# Minibinder design review: phosphoheptose isomerase

The target is phosphoheptose isomerase.

Target sequence: MTDPEKEADKYLKKVADTINKIDRKKIAQLTDLMLTTYQKNGTIYIFGNGGSAANASHMTGDIIKDYSYGRKKRFKAICLSDNTPALMAYANDVSYEDVFVEQLKNFLDKDDLVIGISGSGNSMNVVKALLYAKEKGAKTVAFCGFDGGKIRGIADLALHAEINDMEVSEDVHLALAHCAKRIISKKIPPEK

Starting binder sequence: SERSPRLGKPTPEDLAVDARADAVMDRMFAMIRRLKDRTDGSPEEIERQRRELARLAFRLEESIFDGDNAAIRALIAESEAFLAELEAEEQ

Predicted starting complex, target first:
């Protein structure tokens, strides 16, 4: 029998416990990579599938607006999950595995930062894009869940929600992104 | 492991080459993960090794997509040689 209050408690406890396990040094390292990219005028690329596409789009919007508004020097970010025509064309004409890496080929520079989001860590379009970015000398970050999959090993830095639950992973990933946003907000010098 | 359906129907040789490539890919991803989790040795050398494995894995995936069995075999050989070197260092 389903007890809604007990199920709510169980879910929310999973989220809280998973968040509490996150190594704070990994969050600090993420902010350092984002700030280094900013200092070098690089672009931050973010992408994922499904709920992780929504997270990628949200994070990108926060970087474009909340990190940047009112500043002379601004952050540059592109969500590779946002361009429906590019996604559909590559998926239809080439392969769904190539929808992110093919976009990186148009833009990626060695001073850029590439953030791939995959709950399983094994989504091949995310894996291929991170492999390419690493080969090209760009810095790579993985947001992953479960056992971290392939992308935990590939990326320079992994933000790993250690839980066998896709939805908890996605919730934790967004919480970490907002945490990084607040840290960067405090570290950027005041406008003069 | 997926292959591009645009390249037509695979031959028995294609299937054999693809199976070898998949096995080598699995070994490379396992090695990348072991290197990531390593706590001894030079961090700079470990990152160089992981970057080289990423290069090989990416190039192998591209060659499989292109259906270039000669390139696939060459990358398998290169990857196996590098993996053997890394595995020897783990001893």
């Amino acid at each position: 029998m389903t007890d809604p209050e007990k199920e709510a408690d169980k879910y929310l406890k999973k989220v809280a416990d998973t968040i509490n396990k996150i190594d704070r040094k990994k969050i600090a390292q993420l902010t350092d990579l984002m700030l280094t990219t900013y200092q070098k005028n690089g672009t931050i690329y973010i992408f994922g599938n499904g709920g992780s596409a929504a997270n990628a789009s949200h994070m990108t919007g926060d970087i474009i607006k909340d990190y940047s508004y009112g500043r002379k020097k601004r952050f540059k970010a592109i969500c590779l999950s946002d361009n429906t025509p590019a996604l559909m064309a590559y998926a239809n004409d080439v392969s769904y595995e190539d929808v992110f890496v093919e976009q990186l080929k148009n833009f990626l520079d060695k001073d850029d930062l590439v953030i791939g989001i995959s709950g399983s860590g094994n989504s091949m379009n995310v894996v291929k894009a991170l492999l390419y970015a690493k080969e090209k000398g760009a810095k790579t970050v993985a947001f992953c869940g479960f056992d971290g999959g392939k992308i935990r090993g590939i990326a320079d830095l992994a933000l790993h929600a250690e839980i066998n639950d896709m939805e908890v992973s996605e919730d934790v990933h967004l919480a970490l992104a907002h945490c990084a946003k607040r840290i960067i907000s405090k570290k950027i010098p005041p406008e003069k | 492991s997926e292959r591009s359906p645009r390249l037509g129907k695979p031959t028995p040789e294609d299937l054999a080459v693809d199976a070898r490539a998949d096995a080598v890919m699995d070994r490379m991803f396992a090695m990348i993960r072991r290197l990531k989790d390593r706590t001894d040795g030079s961090p700079e050398e470990i990152e160089r090794q992981r970057r080289e494995l990423a290069r090989l894995a990416f190039r192998l995936e591209e060659s499989i997509f292109d259906g270039d069995n000669a390139a696939i075999r060459a990358l398998i050989a290169e990857s196996e040689a590098f993996l053997a070197e890394l595995e020897a260092e783990e001893q």

All structures and outcomes described here are computed predictions, and none comes from an experiment.

## 1. R50Y

R50Y is predicted to destabilize the complex severely, so the starting sequence remains the working design. R50, on the binder's second helix, hydrogen bonds to the backbone of target G153, I154 and A155. Tyrosine cannot reproduce arginine's spread of hydrogen bond donors, which may explain the loss. The mutant cannot be placed reliably on the target, leaving its own contacts unknown.

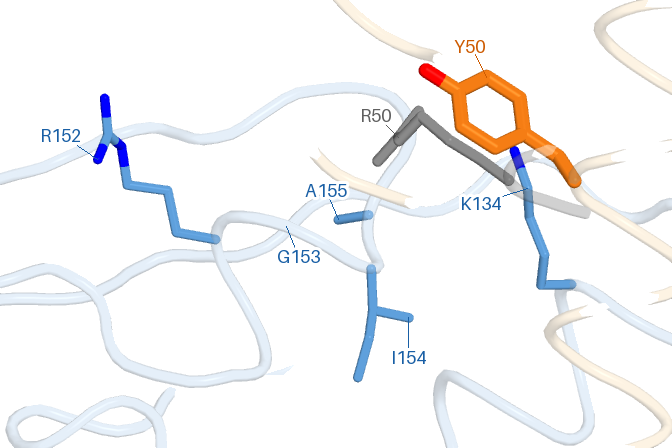
R50Y is shown with the old side chain in gray, the new one in orange, and target K134, R152, G153, I154 and A155 in blue. In every panel, a dashed line is a polar contact in that particular model; only those that persist from model to model count as bonds in the text.

## 2. F29Q+E62Y

F29Q+E62Y ranks far worse than the working design and is dropped. F29, on the binder's first helix, rests against target V127, L131, K150 and I154, while binder E62 forms a salt bridge with target K105. The edits put a polar amide at a largely hydrophobic patch and remove a complementary charge. Either could be costly, and the modelled binding mode is too uncertain to separate them.

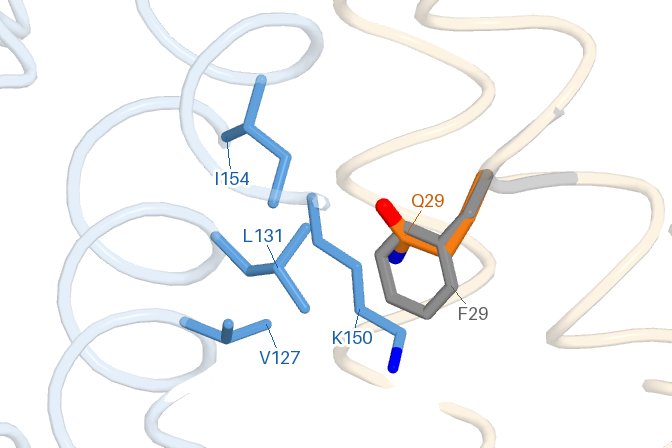
F29Q is shown with the mutant overlaid on the earlier design's pose, beside target V127, L131, K150 and I154.

## 3. R50K

R50K brings a large predicted loss and is not kept. Although lysine preserves the positive charge, the binder again has no dependable placement. Charge alone therefore seems insufficient: the backbone of target G153 to A155 probably calls for the reach and geometry of arginine's guanidinium group.

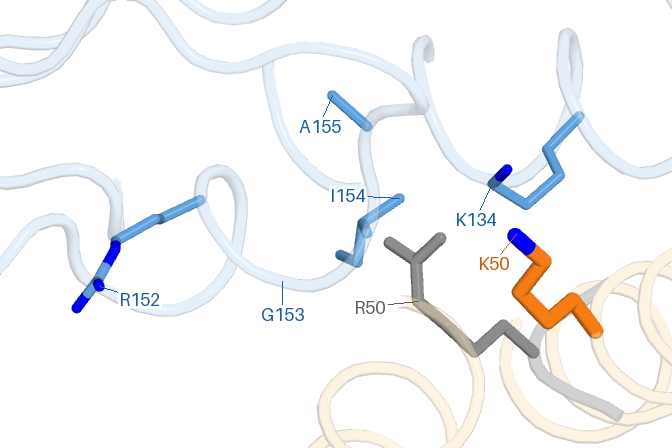
R50K appears beside target K134 and the stretch from R152 to A155.

## 4. R33K+F58D

R33K+F58D is predicted to be very harmful, and the working design stays as it is. Binder R33 forms a salt bridge and a backbone hydrogen bond with target D147, and binder F58 lies against target V101, L131 and Y132. Burying aspartate on that hydrophobic surface is a plausible cause of the loss. However, the edits come together, and the mutant's position is too uncertain to show new contacts.

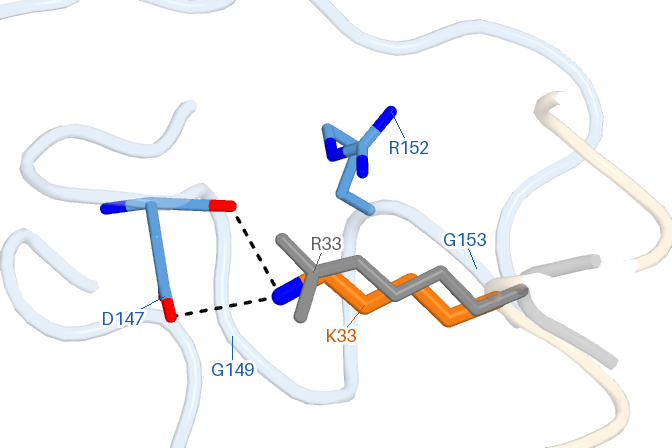
R33K is drawn with target D147, G149, R152 and G153.

## 5. R6K

R6K is predicted to stabilize the complex greatly, and this mutant becomes the working design. In the loop near the binder's N terminus, R6 has no lasting contact with the target, whereas K6 hydrogen bonds to the backbone of target D93. The shorter side chain may fit this spot better and help tether the loop. The salt bridge from binder R33 to target D147 disappears at the same time, suggesting that it is dispensable.

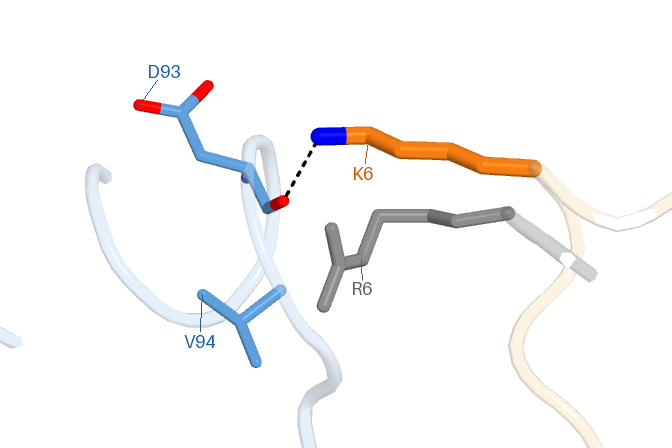
R6K is shown near target D93 and V94.

## 6. F29W+F58W

F29W+F58W ranks far worse and is set aside. Both tryptophans retain the target neighbors of the phenylalanines, and W58 also reaches target E135. Elsewhere, binder R33 regains its salt bridge, but backbone hydrogen bonds are lost from binder K36 to target R152 and A155, and from binder R50 to target I154. The extra bulk may shift the helices away from that backbone, though neither edit can be blamed individually.

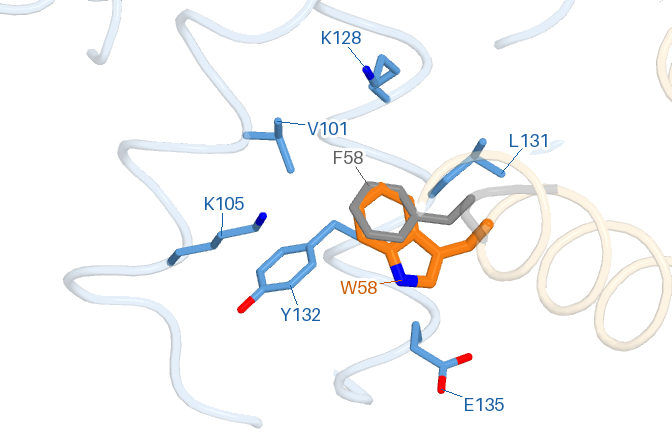
F58W is drawn among target V101, K105, K128, L131, Y132 and E135.

## 7. E47L

E47L gives a predicted loss, so glutamate stays. On the binder's second helix, E47 forms a salt bridge with target K134 while lying near the negative charge of target D156. Leucine finds no persistent partner, and binder R50 loses its hydrogen bond to target I154. The cost may come from disturbing the surroundings of R50 as much as from losing the salt bridge.

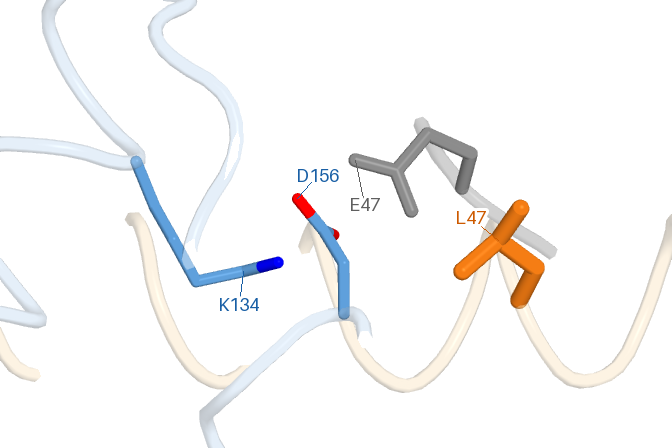
E47L appears with target K134 and D156.

## 8. A57V

A57V is predicted to be harmless but offers no advantage, and it is not carried forward. Both residues touch target L131 from the binder's second helix, and binder R51 gains contact with target K134. There appears to be room for a small branched side chain, although valine reaches no new partner.

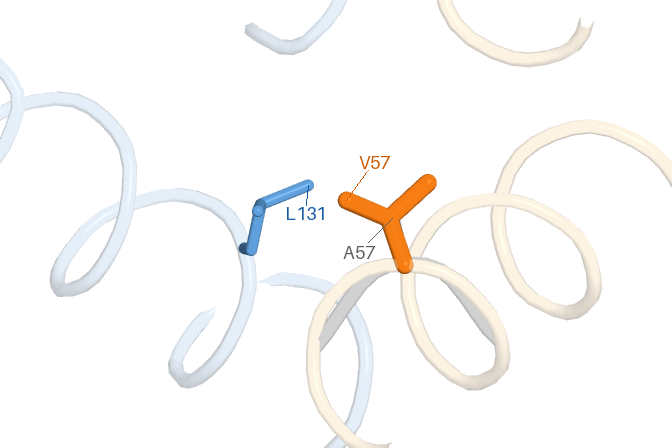
A57V is shown next to target L131.

## 9. F65Q

With F65Q the ranking is essentially unchanged, and the working design keeps phenylalanine. Binder F65 leans on target V94 and S95, while Q65 instead hydrogen bonds to target D98 and K128. This part of the target offers both nonpolar and polar partners, and one kind of contact seems to compensate for the other.

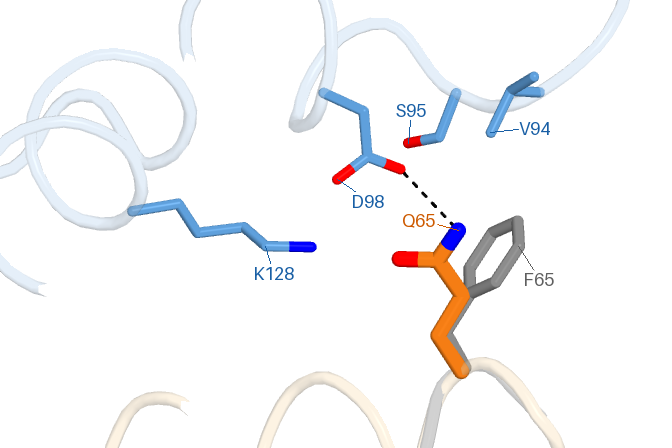
F65Q is drawn with target V94, S95, D98 and K128.

## 10. R33A

R33A is predicted to be helpful and joins R6K in the working design. On the binder's first helix, R33 hydrogen bonds to the backbone of target D147 but also sits close to the positive charge of target R152. Alanine only grazes target G153. Relief of repulsion, perhaps aided by alanine's preference for helices, may outweigh the lost bond. Nearby packing shifts too: binder A54 gains target L131, while binder I32 leaves target G153.

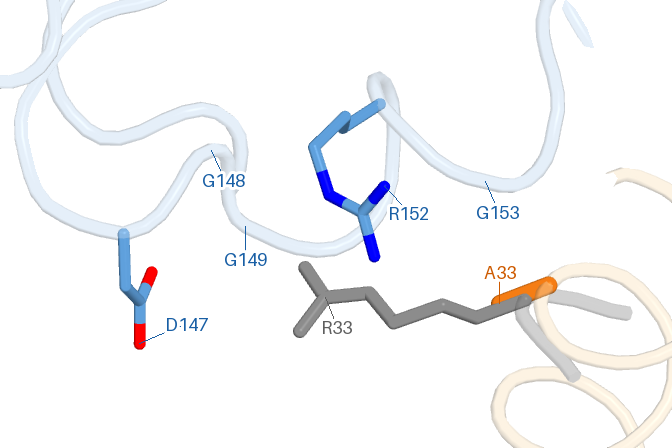
R33A appears beside target D147, G148, G149, R152 and G153.

## 11. A57W

A57W is predicted to destabilize the complex and is discarded. Tryptophan keeps the contact with target L131 and adds target K128, which also gains a salt bridge to binder E61. In exchange, binder K6 loses its hydrogen bond to target D93, and binder R59 loses its salt bridge to target E135. A ring this large may alter how the binder sits, gaining local contact at the expense of interactions elsewhere.

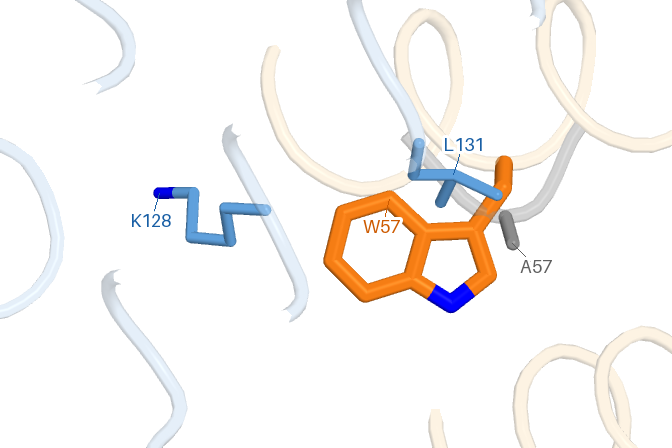
A57W is shown with target K128 and L131.

## 12. R55N

R55N ranks worse, so arginine is retained. Either side chain lies against target E135 from the binder's second helix, and the local contact does not explain the result. Hydrogen bonds from binder K6 and R51 to the backbone of target D93 and E135, respectively, are lost. Those indirect changes may matter more than the gains, which include a salt bridge between binder D37 and target R152.

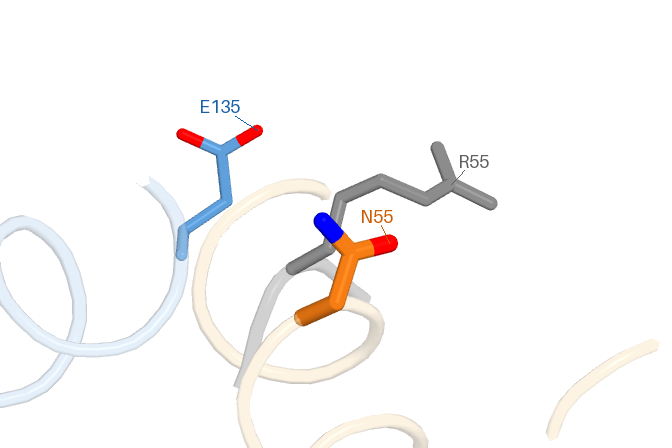
R55N is drawn next to target E135.

## 13. E2R+I32H

E2R+I32H is predicted to be harmful, and neither edit is kept. In the binder's N-terminal loop, E2 has no regular partner and R2 merely brushes target E97. On the first helix, H32 contacts target I154 just as I32 does. A polar ring may suit that hydrophobic neighbor less well, but the contacts show no clear cause and the edits are not tested separately.

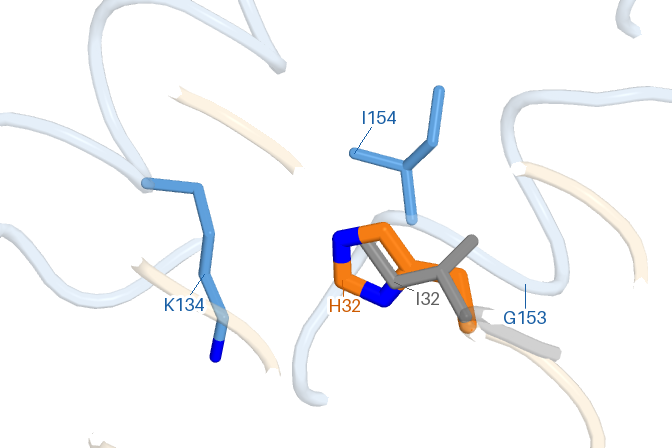
I32H appears with target K134, G153 and I154.

## 14. R50M

R50M produces a predicted loss, leaving the working design unchanged. Methionine preserves the contact with target K134 and removes a positive charge from its vicinity, but its side chain cannot donate hydrogen bonds to target G153, I154 and A155. Binder K36 also trades the backbone of target R152 for that of D156. Together with the tyrosine and lysine mutants, this suggests that arginine's backbone bonds are worth more than any repulsion from target K134.

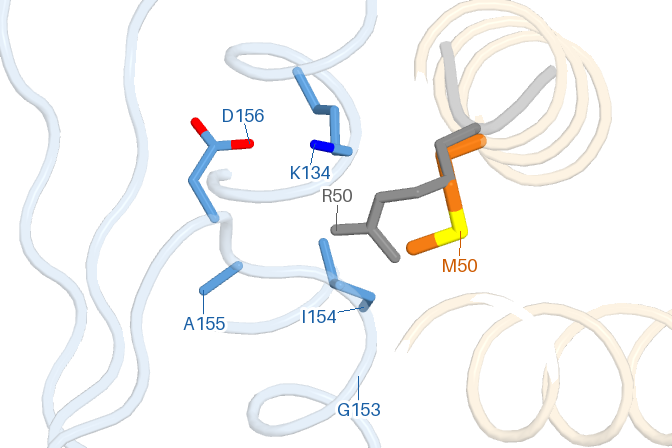
R50M is shown among target K134, G153, I154, A155 and D156.

## 15. F29Y+A57M

F29Y+A57M yields a predicted gain, and both edits enter the working design. Binder Y29 stays against target V127, K150 and I154 but no longer touches L131. Binder M57 contacts target L131, as alanine does. Tyrosine preserves a six-membered aromatic ring, while flexible methionine may cover the leucine more fully without tryptophan's rigid bulk. The gain belongs to the pair, since neither edit is tried alone.

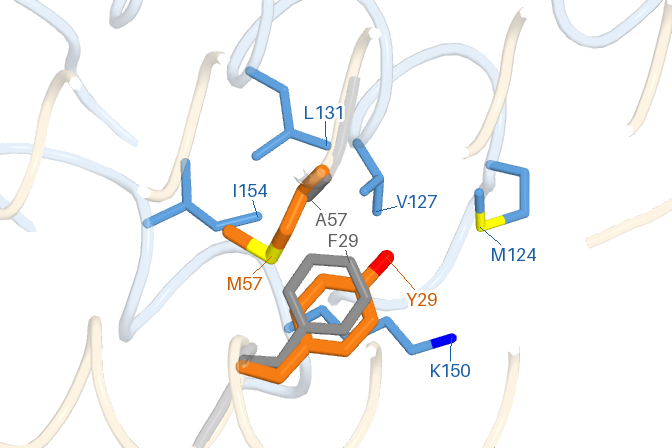
F29Y+A57M is drawn with target M124, V127, L131, K150 and I154.

## 16. E47W

E47W is predicted to be neutral and is not adopted. Tryptophan gives up the salt bridge to target K134 and settles against target G137, while binder R50 gains a salt bridge to target D156. These new contacts may supply compensation that leucine lacks. A negative charge at binder position 47 thus appears replaceable, depending on the substitute.

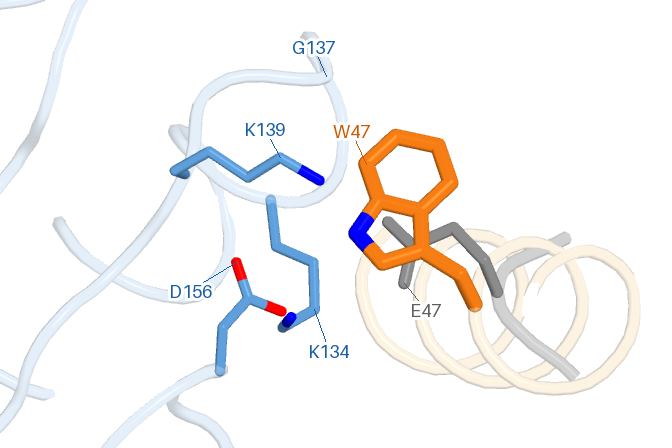
E47W appears beside target K134, G137, K139 and D156.

## 17. P5Y+R59E

P5Y+R59E ranks about level with the working design, which stays in place. Binder P5 has no consistent target contact, and Y5 makes only glancing contact with target N92 and V94. On the second helix, R59E replaces a salt bridge to target E135 with neighboring negative charges, but also removes a positive charge near target K136. The salt bridge may contribute little, or the effects of the two edits may cancel.

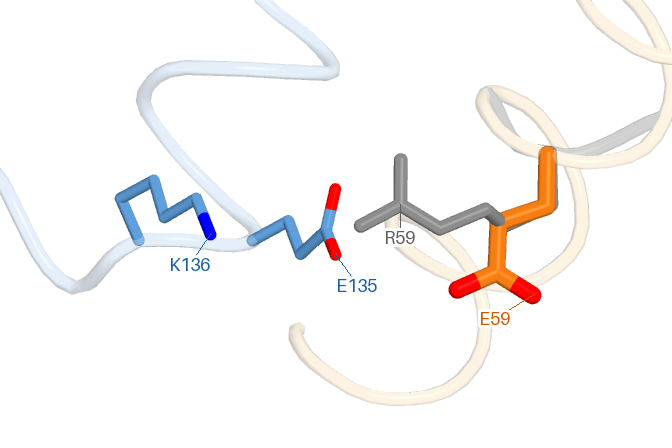
R59E is shown with target E135 and K136.

## 18. I32N+F58V

I32N+F58V is predicted to destabilize the complex and is not retained. Binder N32 touches target G153 in place of I154, while binder V58 keeps target L131 but no longer reaches V101 or Y132. Both edits reduce hydrophobic coverage, a likely reason for the loss, although their separate shares are unknown.

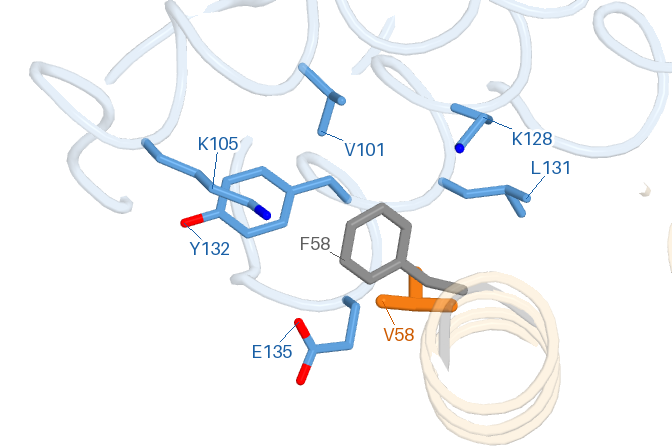
F58V is drawn among target V101, K105, K128, L131, Y132 and E135.

## The resulting design

The best design overall is the mutant from section 15, which carries R6K+F29Y+R33A+A57M. It ranks far better than the start, and its interface is predicted with confidence.

Final binder sequence: SERSPKLGKPTPEDLAVDARADAVMDRMYAMIARLKDRTDGSPEEIERQRRELARLMFRLEESIFDGDNAAIRALIAESEAFLAELEAEEQ

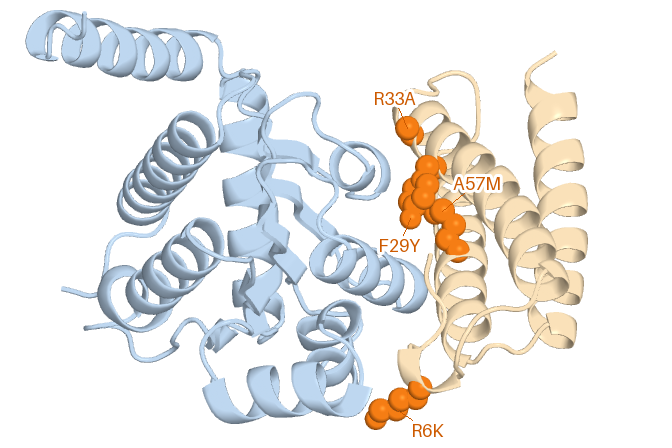
The whole final complex is shown with the target in pale blue, the binder in pale orange, and the side chains that differ from the start as orange spheres.

## What this target wants from a binder

The predictions favor hydrogen bond donors aimed at the target's backbone. Binder R50 is the clearest case: it engages target G153 to A155, and tyrosine, lysine and methionine all rank worse. Binder K36 bonds to the same region, though it is never edited. At binder position 6, lysine reaches target D93 and is strongly preferred to arginine.

Across the hydrophobic surface around target L131, the predictions favor moderately sized aromatic and aliphatic side chains. On the binder, these are phenylalanine at 58, isoleucine at 32, and tyrosine at 29 paired with methionine at 57. Most of this evidence comes from double mutants, so the individual preferences are tentative.

Around that core, the predictions favor alanine over arginine at binder position 33, near target R152, and arginine over asparagine at binder position 55. There is more freedom at binder position 47, which accepts glutamate or tryptophan but fares worse with leucine, and at 65, which accepts phenylalanine or glutamine.

The changes to avoid, by these predictions, are replacing binder R50, making the hydrophobic core smaller or strongly polar, and crowding it with tryptophan. An added local contact is a poor guide when the binder loses its hydrogen bonds to the target's backbone elsewhere.